# Side-chain changes in a minibinder against a DUF7768 domain-containing protein

The target is a DUF7768 domain-containing protein.

Target sequence: MSEATLAIAKLRTNKPNPNYRPLIFVVAPFTEVVKKDPVIVHKVQSYCRFVYQHGGIPICPQLYLPQFINLHHSQEFQVATFINIVLLTKCAEAWSFGKPTHDMCYFIRFAKRKNKNIRYFNNEMEAN

Starting binder sequence: MSKAREKLEAYRKRAEEQGNKNGLAFADFFDILVDDQEALSGEEAERLDRILQEEIDMAAKNF

A model of the two together, with the target as the first chain:
Amino acid sequence: MSEATLAIAKLRTNKPNPNYRPLIFVVAPFTEVVKKDPVIVHKVQSYCRFVYQHGGIPICPQLYLPQFINLHHSQEFQVATFINIVLLTKCAEAWSFGKPTHDMCYFIRFAKRKNKNIRYFNNEMEAN
Amino acid sequence: MSKAREKLEAYRKRAEEQGNKNGLAFADFFDILVDDQEALSGEEAERLDRILQEEIDMAAKNF
Repeated sequence: MSEATLAIAKLRTNKPNPNYRPLIFVVAPFTEVVKKDPVIVHKVQSYCRFVYQHGGIPICPQLYLPQFINLHHSQEFQVATFINIVLLTKCAEAWSFGKPTHDMCYFIRFAKRKNKNIRYFNNEMEAN
Repeated sequence: MSKAREKLEAYRKRAEEQGNKNGLAFADFFDILVDDQEALSGEEAERLDRILQEEIDMAAKNF
């Protein structure tokens, strides 16, 4: 069994609802550059699909927040950061994809501080 | 103790007193940023201190 399949199975332990899907925070590059680089956006979308295919609920606010939050405005950027922090705290685990960028490292360190399990995959979604 | 650290501690205490779990999560995240700032010295440390103070002040307005 793959690392992803085993991780989801562990999170489903003692969950009687067959439709249960754990919330999985997707850690990927989330900067202004990501939303302007369609190759990177498509790749992050594929990470979310990977979570979905393995039975999780992908939580990746950076894919949708820019549709209504102006990330160039400092107060709105802070609220976006706050939303990410709150949603990560509510997730069962965090899954990190690709080589961690500077921004990703802060979310990884935060997840560790919150005692969240972190799973590492390369950018081909293979377990490290 | 940097000025950002002082403001962050006041923010955290207020969040604890109000049972504000989202505020506590924010404070936990900003602890990491302030720790990194306190490991710096000179002009870079002072510039980052001012930036973090502004961020914490903005967060405090949302209580």

All structures and effects described here come from computational prediction and assessment of the interface, not from measurement.

## D28E/D36V

The starting design is our first template, the design each mutant is made from and compared with. On its second helix, D28 forms salt bridges with target R113 and K114, while D36 pairs with target R109 and hydrogen-bonds to Y106.

The prediction is that D28E/D36V may render the binder far less potent at binding than the template, so neither change is kept. No reliable pose emerges. Valine cannot make the polar contacts of D36, a plausible cause, although the longer acid at 28 may contribute.

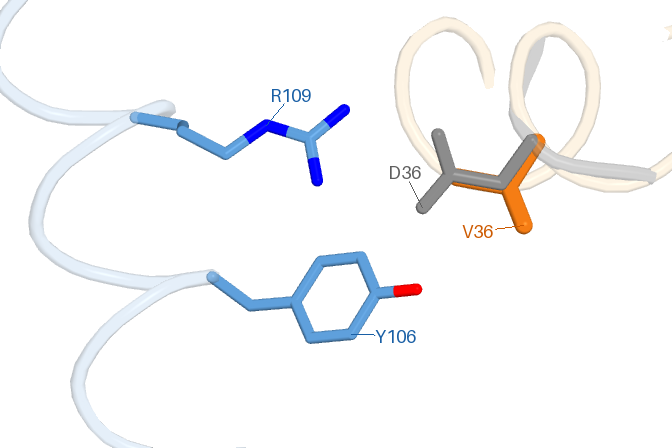
D36V overlaid on the template's pose, with the old side chain gray, the new one orange, and target Y106 and R109 blue. Here and below, any dashes link polar atoms that lie close in one sampled model; the discussion ignores those that don't recur across predictions.

## A25H

Binder A25, on helix 2, only grazes target I85, T89 and F110. A25H appears highly beneficial to predicted binding, and this mutant becomes the template. The histidine rests against target T89 and K114 and hydrogen-bonds to the lysine. It probably fills room that alanine leaves empty, with a ring polar enough to suit those neighbors.

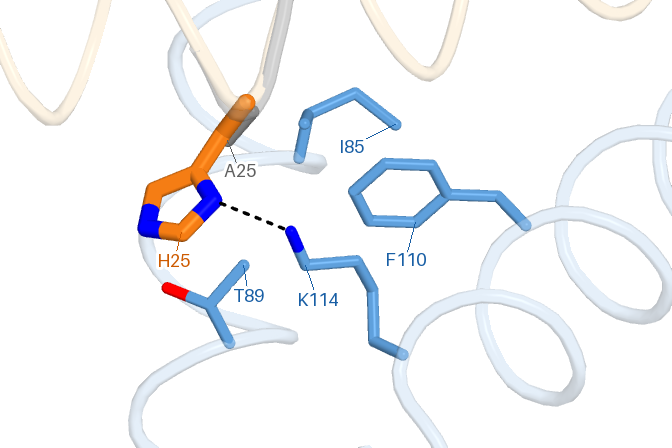
A25H with target I85, T89, F110 and K114.

## F26S/I32W

On helix 2, F26 lies against target Q78 and F82, and I32 sits among target Y106, R109 and F110. If the binder undergoes F26S/I32W, its complex is expected to form much less readily, so the template stands. The mutant cannot be placed with confidence. Serine gives up an aromatic surface and tryptophan may crowd its site; either could be responsible.

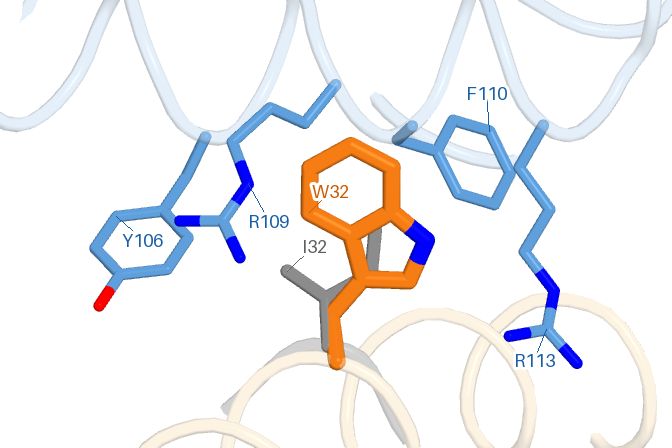
I32W overlaid on the template's pose, beside target Y106, R109, F110 and R113.

## D28W/A59N

Binder D28 pairs with target R113 and K114, and A59, on helix 3, has a backbone hydrogen bond with target Q78. Predicted affinity for the D28W/A59N mutant goes down sharply, and it is set aside. Without a dependable pose, we can only suspect the loss of an acid beside basic residues, the added bulk at either site, or both.

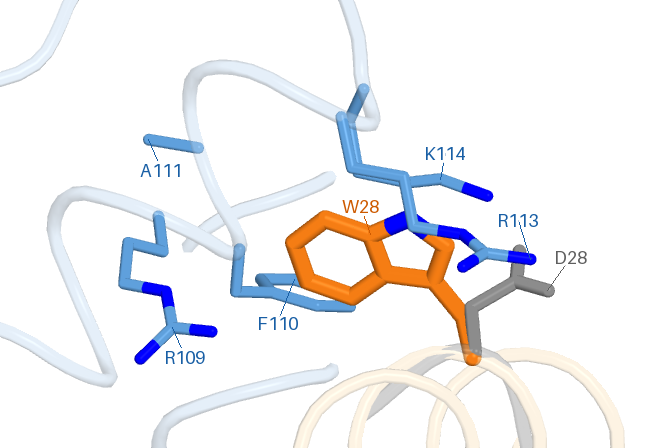
D28W overlaid on the template's pose, near target R109, F110, R113 and K114.

## A59T

Here binder A59, with its backbone hydrogen bond to target Q78, changes alone. A59T may render the binder much less potent than the template in modelled binding, and alanine stays. Threonine still hydrogen-bonds to Q78, while binder F26 gains contact with target T81 and I85, and binder F63 with target V79. These contacts do not explain the loss. Perhaps a larger, β-branched residue fits this stretch of helix poorly.

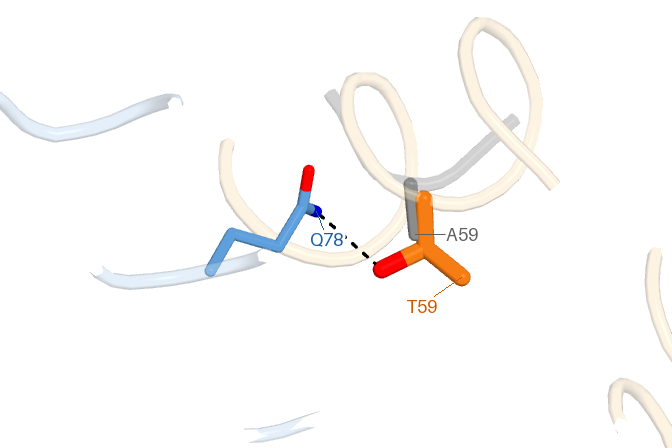
A59T beside target Q78.

## F29L/A59L

F29, in the middle of helix 2, nestles among target T81, I85, Y106 and F110, while binder A59 adjoins target Q78. F29L/A59L appears strongly detrimental to computed binding and is dropped. No trustworthy arrangement of the complex is found. Leucine may not cover the surface that the phenyl ring spans, but position 59 has also grown, and threonine there is costly by itself.

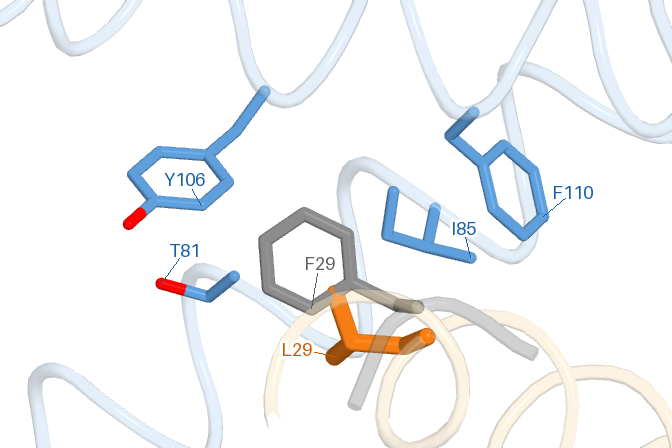
F29L among target T81, I85, Y106 and F110.

## N22F

Binder N22, early in helix 2, leans on target F82 and V86. If the binder undergoes N22F, the complex is predicted to form less readily, so asparagine remains. The new ring touches V86 but not F82, which binder F30 now contacts instead. Although these target residues are hydrophobic, the site seems to accommodate a compact side chain better.

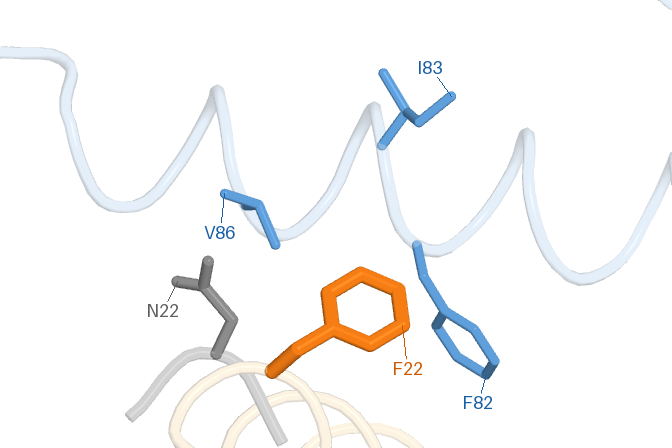
N22F with target F82, I83 and V86.

## I32D/M58S/N62V

Binder I32 contacts target Y106, R109 and F110. On helix 3, M58 lies along target Q75 and Q78, and N62 just brushes target Q78 and V79. Predicted affinity for the I32D/M58S/N62V mutant falls steeply, and the template is unchanged. The pose is uncertain. Trading the hydrophobic side chains at 32 and 58 for short polar ones probably removes useful packing, though the effects cannot be separated.

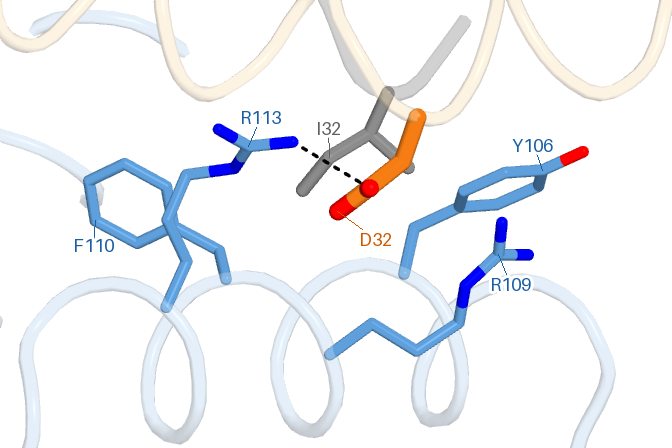
I32D with target Y106, R109, F110 and R113.

## R12H/F29L/D36E

R12, on helix 1, sits near the like charge of target R113. Binder F29 contacts target T81, I85, Y106 and F110, and binder D36 engages target Y106 and R109. By prediction, R12H/F29L/D36E may leave the binder far less potent at binding than the template, and it is not adopted. There is no reliable pose to inspect. Any relief of repulsion at 12 is presumably outweighed by losing the ring at 29, lengthening the acid at 36, or both.

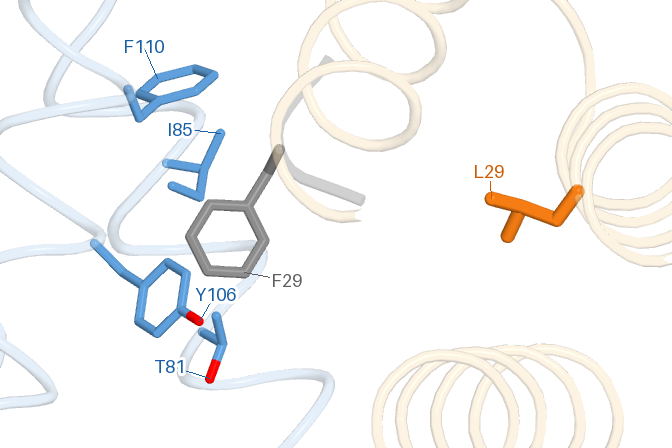
F29L overlaid on the template's pose, among target T81, I85, Y106 and F110.

## R14Q/D35E/M58F

Neither R14 on helix 1 nor D35 on helix 2 touches the target consistently, whereas binder M58 meets target Q75 and Q78. R14Q/D35E/M58F appears beneficial to predicted binding, and all three changes enter the template.

Binder Q14 still has no steady partner, but E35 reaches target R113 in a salt bridge, and F58 adds target V79 to the methionine's contacts. R113 is no longer close to binder R12 or paired with D28. Binder F26 also picks up target T81 and I85, and binder E55 settles against target Q78. The longer acid and the broader ring are both plausible contributors, but neither is tested alone.

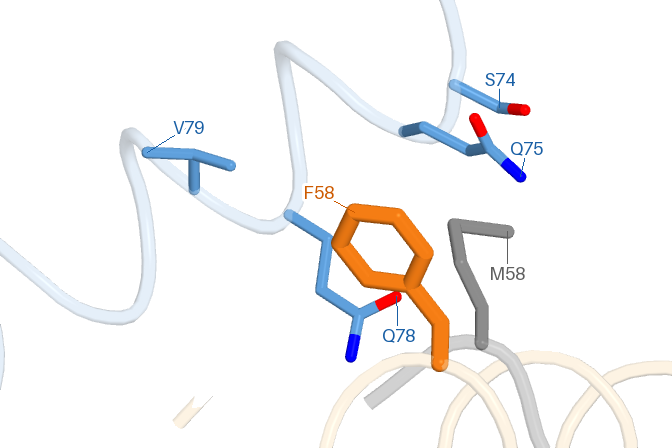
M58F with target S74, Q75, Q78 and V79.

## L33K/A45G

L33, on helix 2, touches target Y106, while A45, on helix 3, makes no lasting target contact. If the binder undergoes L33K/A45G, its complex is expected to form about as readily, and the template is retained. Lysine still lies against Y106, probably using its aliphatic stem in place of leucine.

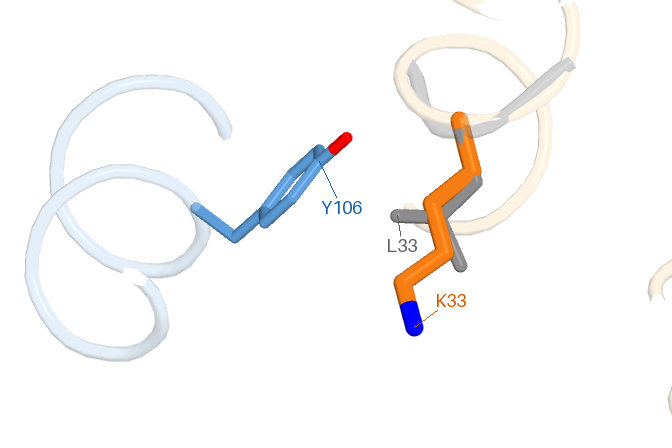
L33K, from the double mutant, beside target Y106.

## L33K

Binder L33, the neighbor of target Y106, now changes alone. Predicted affinity for the L33K mutant stays about the same, and leucine is kept. The tyrosine contact again survives, suggesting that this position tolerates a charged tip. The similar results also imply that A45G matters little.

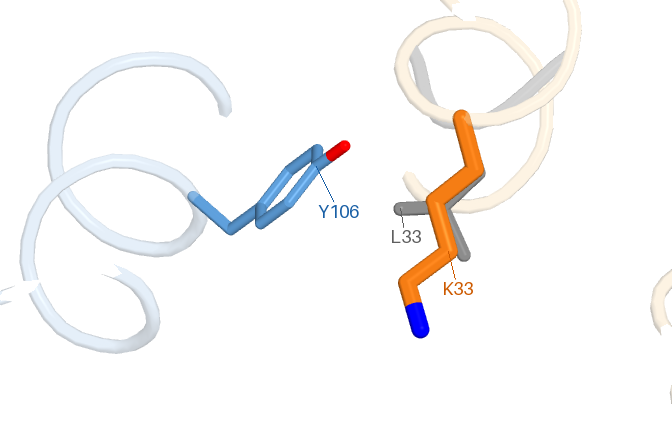
L33K alone, beside target Y106.

## N22M/I32Y

Binder N22 rests on target F82 and V86, and I32 in this template contacts target Y106, R109, F110 and R113. N22M/I32Y may render the binder much less potent than the template in computed binding, and it is discarded. The mutant has no convincing placement. Like tryptophan, tyrosine may be too large for position 32, but enlarging 22 could also cost something, as N22F suggests.

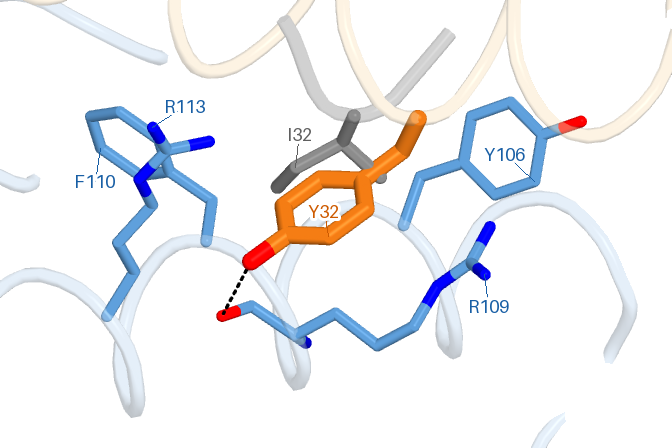
I32Y with target Y106, R109, F110 and R113.

## D36W/F63W

Binder D36 hydrogen-bonds to target Y106 and pairs with R109, while F63, at the binder's C terminus, covers target Q78, V79 and F82. D36W/F63W appears very detrimental to predicted binding, so the template holds.

W36 still touches Y106 but loses the aspartate's polar bonds. W63 keeps V79 and F82 and hydrogen-bonds to Q78. Among other shifts, binder E35 pairs with target R109, binder F58 leaves target V79, and binder E55 trades packing for a hydrogen bond with target Q78. The new bonds seem not to repay the loss of D36 or the disturbed packing along helix 3.

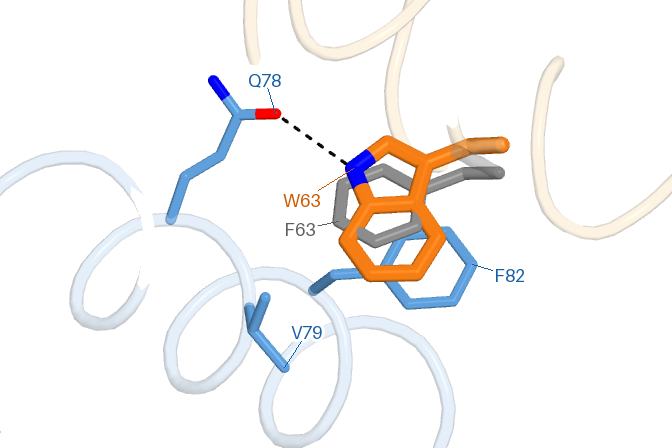
F63W with target Q78, V79 and F82.

## D31S/E55Y

D31, on helix 2, forms a salt bridge with target R113. E55, on helix 3, lies against target Q78 and shares a backbone hydrogen bond with it. With D31S/E55Y, the complex is predicted to form far less readily, and neither change is kept.

Y55 preserves both kinds of contact with Q78, whereas S31 offers R113 only a hydrogen bond. Binder F29 gains target F107, and binder F26 loses target T81. The missing salt bridge is a reasonable suspect, although tyrosine may be at fault too.

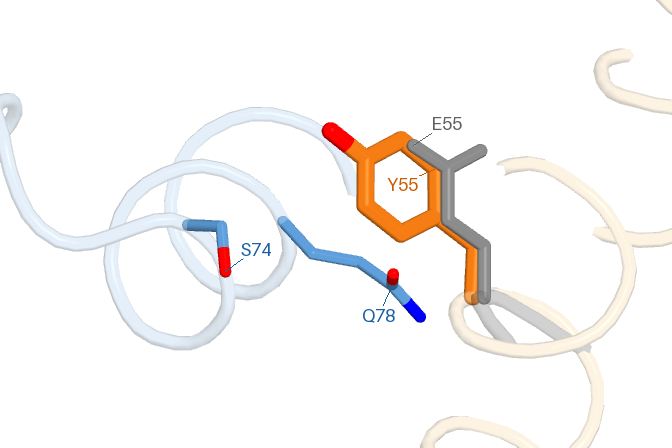
E55Y with target S74 and Q78.

## H25D/E55M/F58E

Binder H25 contacts target T89 and hydrogen-bonds to K114. On helix 3, E55 lies against target Q78, and F58 spans target Q75, Q78 and V79. Predicted affinity for the H25D/E55M/F58E mutant goes down, leaving the template in place.

D25 keeps T89 and forms a salt bridge with K114. However, M55 retains only the backbone hydrogen bond, E58 touches only Q78, and binder F26 loses target I85. The reduced packing probably costs more than the new charge pair returns.

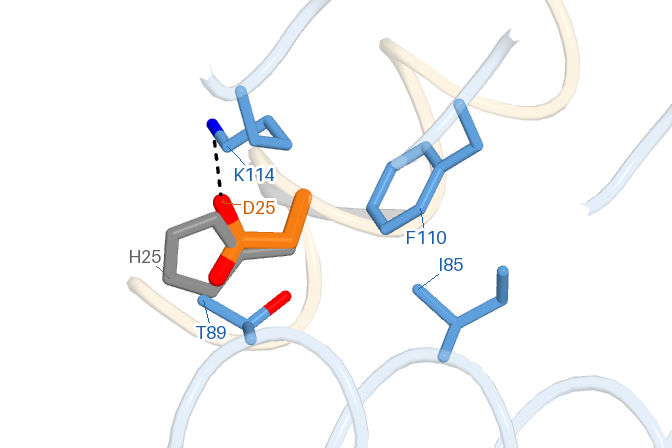
H25D with target I85, T89, F110 and K114.

## F26Y/F30L

On helix 2, F26 sits against target Q78, T81, F82 and I85, while F30 scarcely reaches target Q78. The prediction is that F26Y/F30L may render the binder more potent at binding than the template, and both changes are carried forward.

Y26 stays against F82 and I85, gives up T81 and hydrogen-bonds to Q78; L30 has no persistent target contact. Tyrosine plausibly suits a hydrophobic patch with an amide at its edge, though an indirect contribution from F30L cannot be excluded.

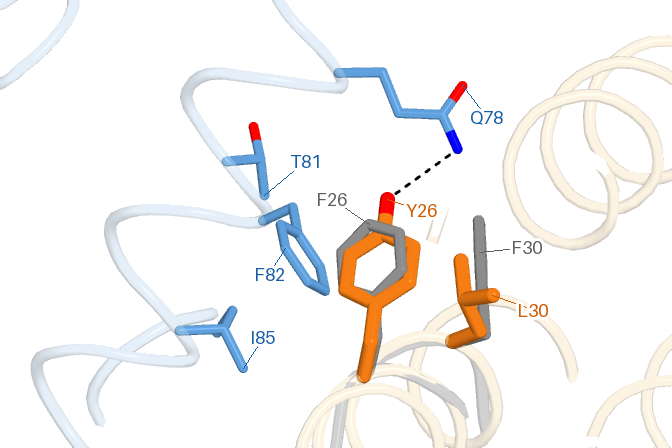
F26Y/F30L with target Q78, T81, F82 and I85.

## The final design: R14Q/A25H/F26Y/F30L/D35E/M58F

This last template is the best design overall, with a confidently modelled interface and predicted binding far better than the starting design's.

Final binder sequence: MSKAREKLEAYRKQAEEQGNKNGLHYADFLDILVEDQEALSGEEAERLDRILQEEIDFAAKNF

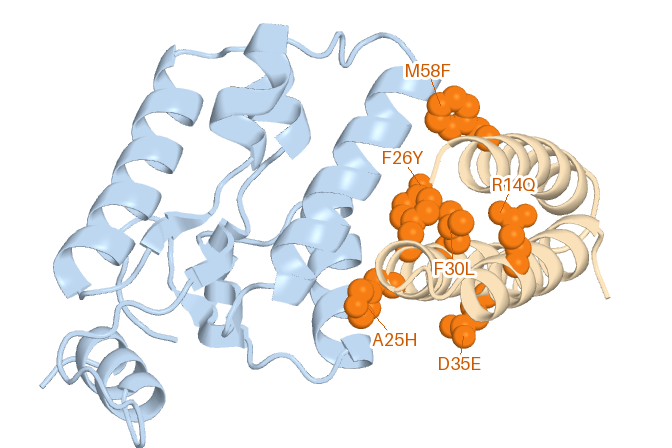
The final complex, with the target pale blue, the binder pale orange and side chains that differ from the start as orange spheres.

The predictions favor a binder whose second helix lays hydrophobic side chains across target F82, I85, Y106 and F110: aromatic rings at 26 and 29, and isoleucine at 32. Polar rings suit the margins, where binder Y26 bonds to target Q78 and binder H25 to target K114. A25H is the only gain traced to a single change.

They also favor acids at binder positions 28, 31, 35 and 36, facing target R109, R113 and K114. Toward the binder's C terminus, E55 holds target Q78, and phenylalanines at 58 and 63 cover the surface around target Q78 and V79. Binder position 33 accepts either leucine or lysine.

The clearest changes to avoid are N22F and A59T, each of which lowers predicted affinity alone, suggesting that these positions should stay compact. Mutants that remove the ring at 26 or 29, put an aromatic or acid at 32, or replace D28, D31 or D36 all fare much worse, though always alongside other changes. Extra contacts alone do not ensure a gain: the favored designs add them while preserving the hydrophobic center and the acids beside it.